The surface that the binder covered on its target, a DUF6314 domain-containing protein from Paracoccaceae, was built mainly of strands, with nonpolar side chains and exposed backbone bordered by charged loops. The binder was a nanobody, numbered here sequentially along its chain, as is the target. All structures and outcomes were computed, and none was measured.

Target sequence: MTPEHIADFAGRWQLSRRIDDAQAGQVLTFDGLCEIAQTKDGGDWLYREEGHMTLPDGGRMAGTRQYLWRQVGQTIAVFFEDGRFFHDFALEPSVSADHWCDPDQYAVSYDFEDWPNWSATWTVKGPRKDYVMATKFAKFLEK

Starting nanobody: QVQLQESGGGLVQPGGSLRLSCAASGTTSRKRAFGWYRQAPGKERELVASIMMGEFILYAESVEGRFTISRDNVKNTLYLQMNSLKPEDTAMYYCRDLQTDSWGQGTQVTVSS

Structure prediction before any mutation:
């Protein structure tokens, strides 16, 4: 079973992220919550994550990220908070896209084959960047 | 050839606010990673806040909920809004372009009663 509509993402998700930074020779982890909810005004959906990153030395930093999501046919278009286009992905069991941002090459893949568990993996390679960032999402179950 | 210039520092009482600015010349700021660092006398320079790939924002725990990093892509300017300032926030504040590893000259923030 895979998502067919942006509303299938609605609600809160527990997320865990691992960043393997080959350039720096280190691994970072991030744990937190993501909320995806429709905004009142435009039909767009707000994607918001928050949590804490654990640095290699055990130090912690608070992290946040926000996007706007919009369904266009069978794709989800992702925009930065200021409305600039970031990327899109098809609502298929497994989907990949490349994204060139000079001088770096970005690639993203989404995996919905174990829905409602899903994941997103970014691979970034450039003159000063070489990392893989894998995020897993699980439905947040409030008790 | 990235040049960074900080401004907005000064003397402020505890609980007060300041907004630091970092103007970048010769760069686009849209997807570049930037950070604010600070250094108190006799201490190591520490990361305070950063904007990373995909607009992922990080804050040191000591400033979480009090400081806000942002940017204006039209002006190529990075900001640090500092609220509820404490004496422990007294330091020289630097912005850094994480792509090129370039630093500004710094702006002094002093929080004193």
């Amino acid at each position: 079973m895979t998502p067919e509509h942006i509303a299938d993402f609605a609600g809160r998700w527990q997320l865990s992220r691992r960043i393997d930074d080959a350039q720096a020779g280190q691994v970072l982890t991030f744990d937190g919550l993501c909320e995806i909810a429709q905004t009142k005004d435009g039909g767009d959906w707000l994607y918001r994550e928050e949590g804490h990153m654990t640095l290699p030395d055990g130090g912690r930093m608070a992290g946040t990220r926000q996007y706007l999501w919009r369904q266009v046919g069978q794709t989800i278009a992702v925009f930065f908070e200021d409305g600039r286009f970031f990327h899109d992905f098809a609502l298929e069991p497994s989907v990949s896209a490349d994204h060139w941002c000079d001088p770096d090459q970005y690639a993203v893949s989404y995996d919905f084959e174990d829905w409602p568990n899903w994941s997103a993996t970014w691979t970034v390679k450039g003159p000063r960047k070489d990392y893989v960032m894998a995020t897993k999402f699980a439905k947040f179950l409030e008790k | 050839q990235v040049q960074l210039q900080e401004s907005g520092g000064g003397l402020v009482q505890p609980g007060g606010s300041l907004r630091l600015s970092c103007a970048a010349s010769g760069t686009t700021s849209r997807k570049r990673a930037f950070g604010w660092y600070r250094q108190a006398p006799g201490k190591e320079r520490e990361l305070v806040a950063s904007i990373m790939m995909g607009e992922f924002i990080l804050y040191a725990e000591s400033v979480e909920g009090r400081f806000t990093i942002s940017r204006d892509n039209v002006k190529n300017t990075l900001y640090l809004q500092m609220n509820s300032l404490k004496p422990e926030d007294t330091a020289m504040y630097y912005c850094r372009d994480l792509q090129t590893d370039s630093w500004g000259q710094g702006t002094q923030v002093t929080v004193s009663s």

At the outset, the nanobody's CDR2 lay along the target strand from Arg60 to Arg65, while CDR1 and CDR3 reached nearby loops. Each design was made from the best one so far, called the reference, and compared with it.

R30K+G54I replaced Arg30 in CDR1, which had no steady contact, and Gly54 in CDR2, whose backbone hydrogen-bonded to target Tyr67. Predicted binding strength was level with the reference. Ile54 kept that bond and packed against target Phe86 and Tyr106, but binder Met53 lost target Tyr106 and Tyr131, so gains and losses may have cancelled.

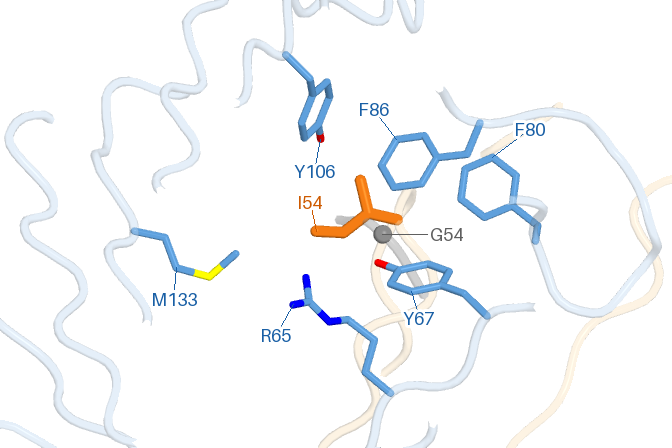
G54I near target Tyr67, Phe86 and Tyr106, with the old side chain gray, the new one orange and target residues blue. Throughout, dashed lines are the polar contacts of just the one model drawn; some don't hold up in repeat predictions, and the text doesn't count them.

Y59K altered a CDR2 residue that paired its backbone with that of target Ala62. Modelled affinity was retained. Lysine made the same hydrogen bond, which required no particular side chain.

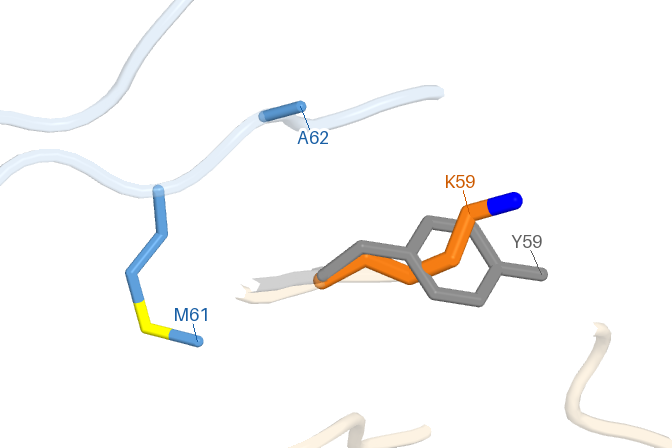
Y59K beside target Met61 and Ala62.

F56L changed the CDR2 phenylalanine that rested on target Phe30, Met53, Gly63, Thr64 and Arg65. The variant was predicted to bind better and became the reference. Leucine still reached Phe30, Gly63 and Arg65. Since it touched fewer residues, the gain probably reflected an easier fit of a smaller, flexible nonpolar side chain.

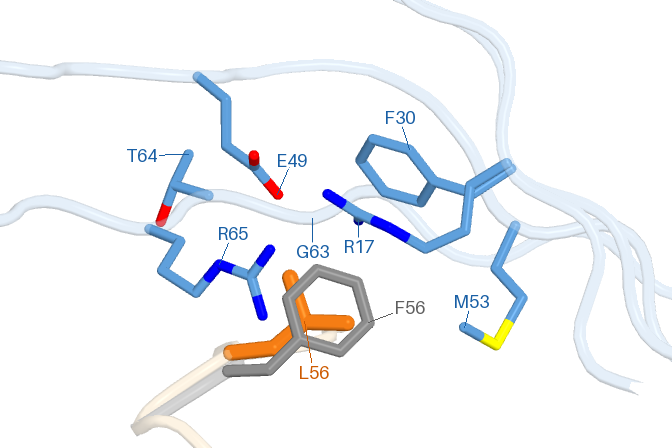
F56L among target Phe30, Met53, Gly63, Thr64 and Arg65.

L56S put a small polar residue where that leucine met target Phe30, Gly63 and Arg65. Computed binding strength was far lower. Serine touched only Arg65, and binder Gly54 lost its bond to target Tyr67. Leaving the nonpolar patch uncovered likely loosened the surrounding loop.

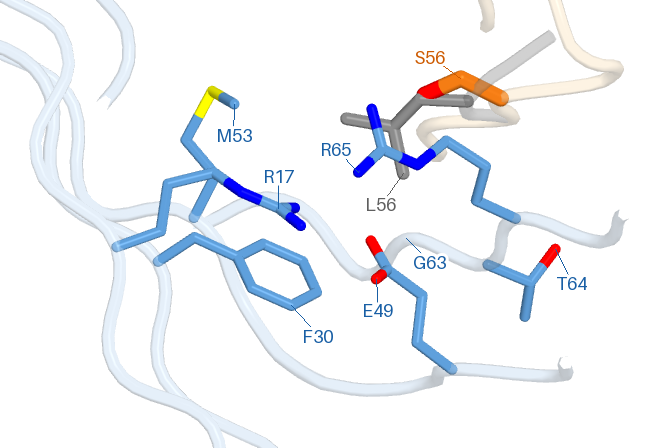
L56S near target Phe30, Gly63 and Arg65.

R30N removed a CDR1 arginine that, in the current reference, formed a salt bridge with target Asp82 but lay near the like-charged Arg84. Predicted affinity held steady. Asparagine packed against Arg84, and relief of repulsion may have offset the lost bridge.

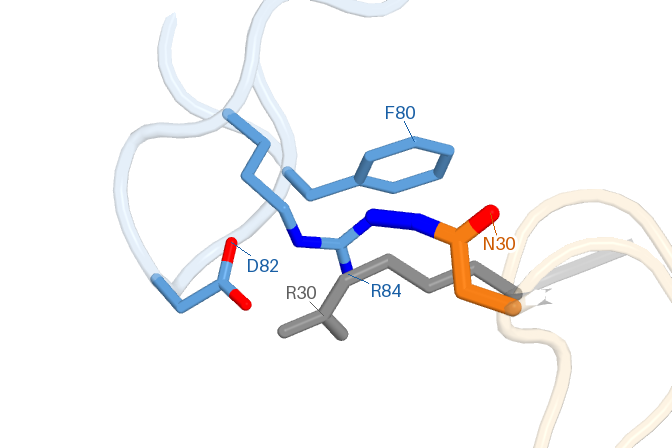
R30N beside target Phe80, Asp82 and Arg84.

I57M changed another CDR2 residue paired through its backbone, here with target Thr64. This design was expected to bind about as well as the reference. Methionine preserved the bond, again suggesting that the main chain did the work.

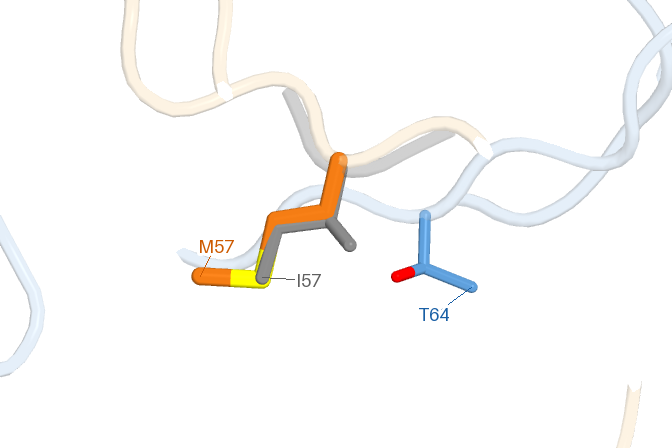
I57M next to target Thr64.

L56Y+L58G replaced two CDR2 leucines, the first lying on target Phe30, Gly63 and Arg65, the second on target Met53 and Met61. Predicted binding was far weaker. The nanobody could not be placed reliably, so no new contacts could be read. Crowding at one position and lost packing at the other were both plausible causes.

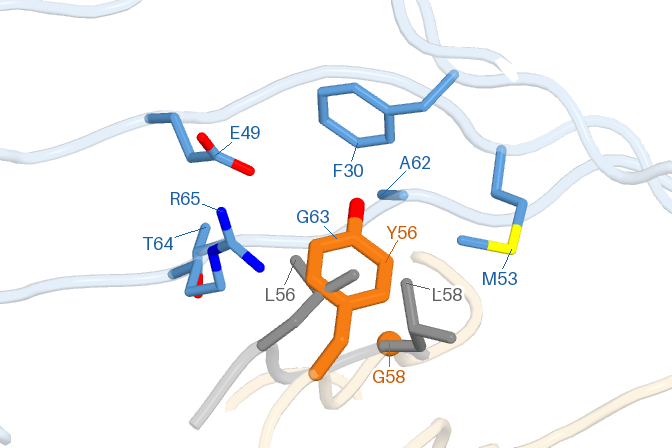
L56Y+L58G with target Phe30, Met53, Gly63 and Arg65.

K31G+T100L exchanged Lys31 in CDR1, which packed against target Cys101 and Tyr106, and Thr100 in CDR3, which grazed target Arg128. Modelled affinity was essentially unchanged. Gly31 only brushed target Arg84, while the backbone of Leu100 bonded to Arg128 and binder Gln99 bonded to target Asp104. The lysine's packing was apparently dispensable or compensated.

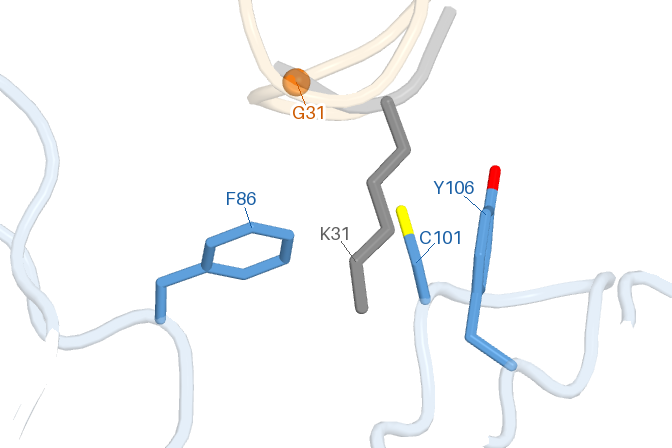
K31G near target Phe86, Cys101 and Tyr106.

L56R introduced a positive charge in place of the leucine covering target Phe30, Gly63 and Arg65. The variant was predicted to bind far worse, and no dependable binding geometry emerged. A long cationic side chain was presumably ill suited to a nonpolar patch flanked by target Arg17 and Arg65.

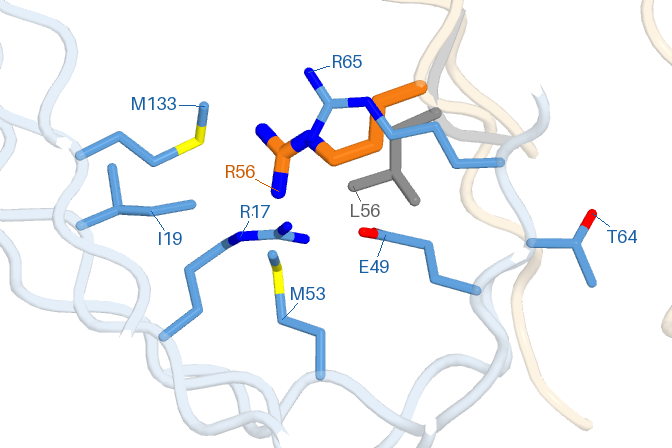
L56R among target Arg17, Glu49, Met53 and Arg65.

L56Y, now alone, replaced the same leucine over target Phe30, Gly63 and Arg65. Computed binding strength dropped sharply. Tyrosine packed on target Phe30, Met53 and Arg65 and hydrogen-bonded to Arg17, but its bulk and hydroxyl probably fitted poorly despite these contacts. This substitution could by itself have explained the earlier loss with L56Y+L58G.

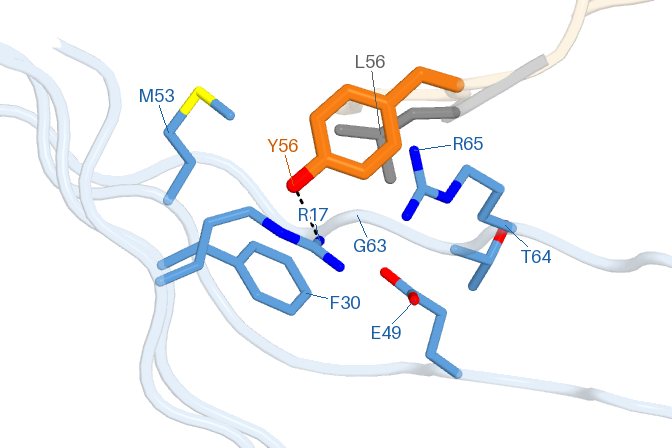
L56Y among target Arg17, Phe30, Met53 and Arg65.

K31I+Q99D replaced Lys31, which lay against target Cys101 and Tyr106, and CDR3 Gln99, which touched target Lys129 and bonded through its backbone to Arg128. Predicted affinity improved, and both substitutions entered the reference. Ile31 made no steady contact, while Asp99 formed a salt bridge with Lys129 despite lying near target Asp104. Binder Arg32 moved onto Cys101. The new charge pair was a plausible contributor, although neither substitution was tested alone.

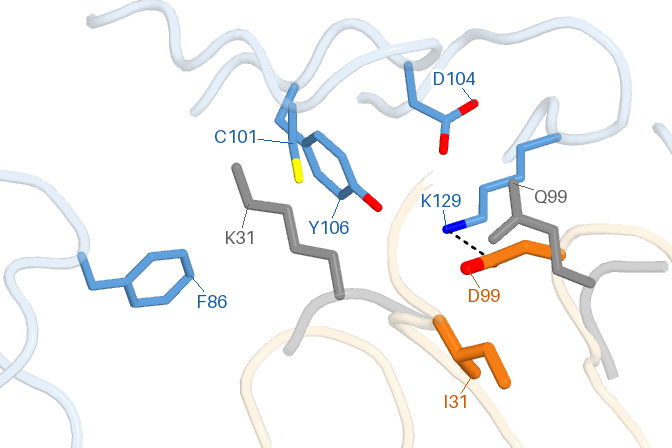
K31I+Q99D with target Cys101, Asp104, Tyr106 and Lys129.

L56G removed the side chain that now covered target Phe30, Gly63, Thr64 and Arg65. This variant was expected to bind worse. Glycine only skimmed Thr64 and Arg65, and new hydrogen bonds from binder Glu55 and Glu64 apparently could not replace the nonpolar packing. The contacts did not settle why the loss was milder than with serine.

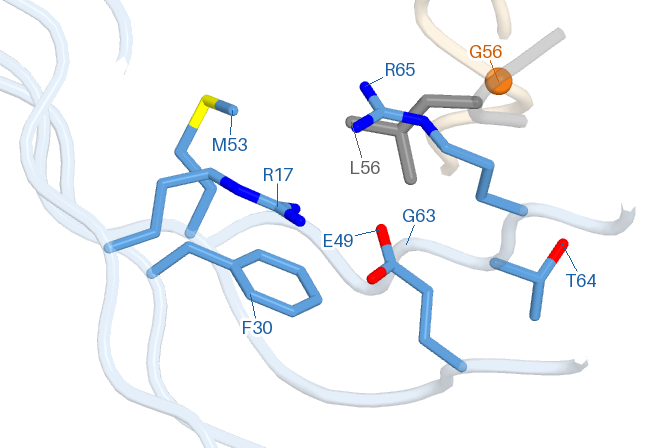
L56G near target Phe30, Gly63, Thr64 and Arg65.

Y59K was revisited in the newer reference, where Tyr59 still paired with the backbone of target Ala62. Predicted binding strength again stayed level, and the bond persisted. Binder Met53 shifted from target Tyr106, Trp122 and Met133 to Ile19 and a backbone bond with Arg65, without evident net effect.

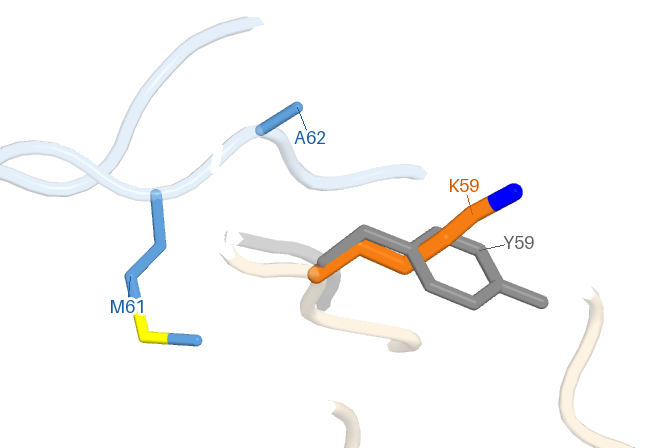
Y59K alongside target Met61 and Ala62.

A33D placed a carboxylate at a CDR1 position that had no steady target contact. Modelled affinity improved, and this design became the reference. Asp33 formed a salt bridge with target Lys129, giving that lysine a second acidic partner. Binder Met53 also shifted, but the same shift had brought no benefit with Y59K, leaving the bridge as the likelier cause.

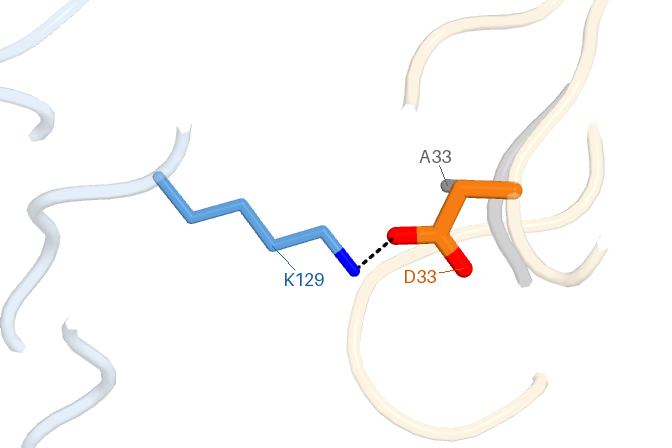
A33D facing target Lys129.

E55D shortened the CDR2 glutamate that packed on target Phe80 and formed a salt bridge with Arg84. The variant was predicted to bind about equally well. Aspartate kept both interactions, suggesting that either length of acid could serve.

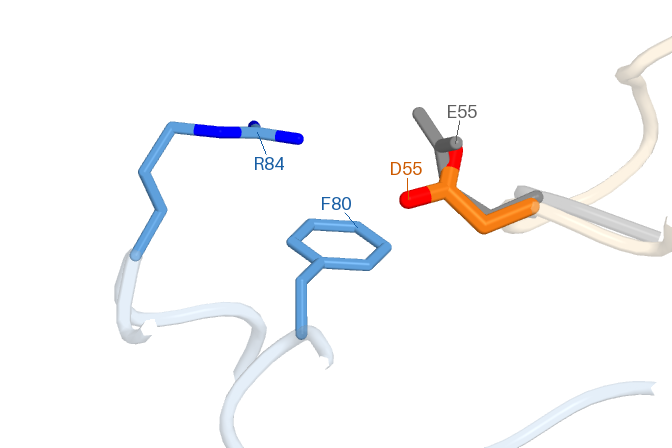
E55D beside target Phe80 and Arg84.

L56F+T100P replaced the leucine on target Phe30, Gly63, Thr64 and Arg65, along with the threonine at the fringe of target Arg128. Computed binding was much weaker. Phenylalanine regained target Met53 and proline still grazed Arg128, but binder Arg32 lost its bridge to target Asp104, and binder Met53 lost Ile19 and Arg65. The result agreed with the earlier preference for leucine, though proline might also have constrained CDR3.

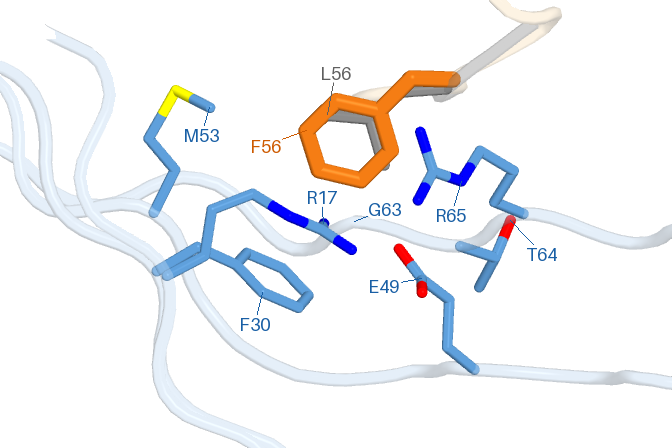
L56F among target Phe30, Met53, Gly63, Thr64 and Arg65.

D33I+E55W exchanged two acids, bridged respectively to target Lys129 and Arg84, for nonpolar residues. Predicted affinity was greatly diminished. Ile33 had no steady contact, and Trp55 packed against target Arg65, Phe80 and Phe86. The added aromatic surface probably could not repay the loss of two salt bridges, though the share of each substitution was unresolved.

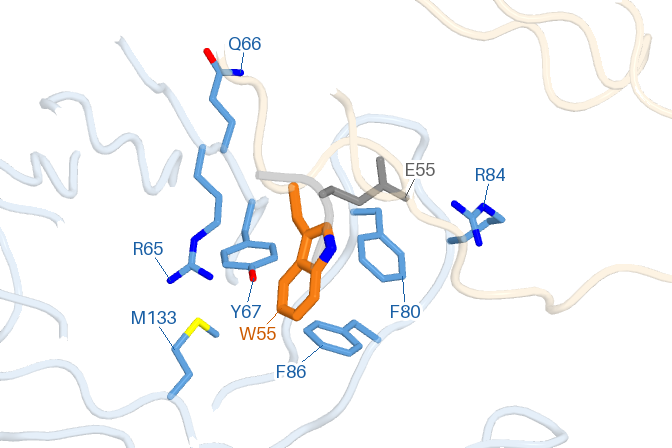
E55W among target Arg65, Phe80, Arg84 and Phe86.

The best design overall carried K31I+A33D+F56L+Q99D. It was predicted to bind far better than the starting nanobody, and its interface was modelled with confidence.

Final nanobody: QVQLQESGGGLVQPGGSLRLSCAASGTTSRIRDFGWYRQAPGKERELVASIMMGELILYAESVEGRFTISRDNVKNTLYLQMNSLKPEDTAMYYCRDLDTDSWGQGTQVTVSS

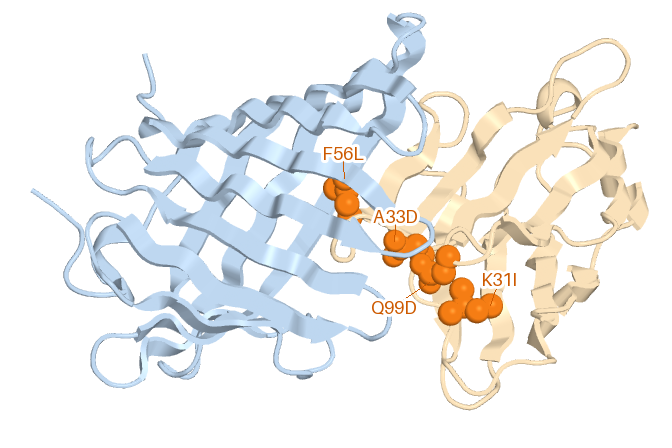
The whole final complex, with the target pale blue, the binder pale orange and side chains differing from the start as orange spheres.

Taken together, the predictions favored a CDR2 paired with the target strand through the backbones of binder positions 57 and 59, where the alternative side chains tried were tolerated. Binder position 56 needed a medium-sized nonpolar residue over target Phe30, with leucine preferred to every aromatic, charged or small replacement examined. Binder Leu58 and Leu47 covered target Met61, and binder Met53 packed on target Ile19 and Tyr131, although their individual contributions were not isolated.

Around this core, the predictions favored acids facing the target's basic residues: aspartate at binder position 33, and probably 99, for Lys129, and glutamate or aspartate at 55 for Arg84. Binder positions 30 and 31 appeared permissive. The changes to avoid were enlarging, shrinking or charging Leu56, and trading the acids at 33 and 55 together for nonpolar bulk.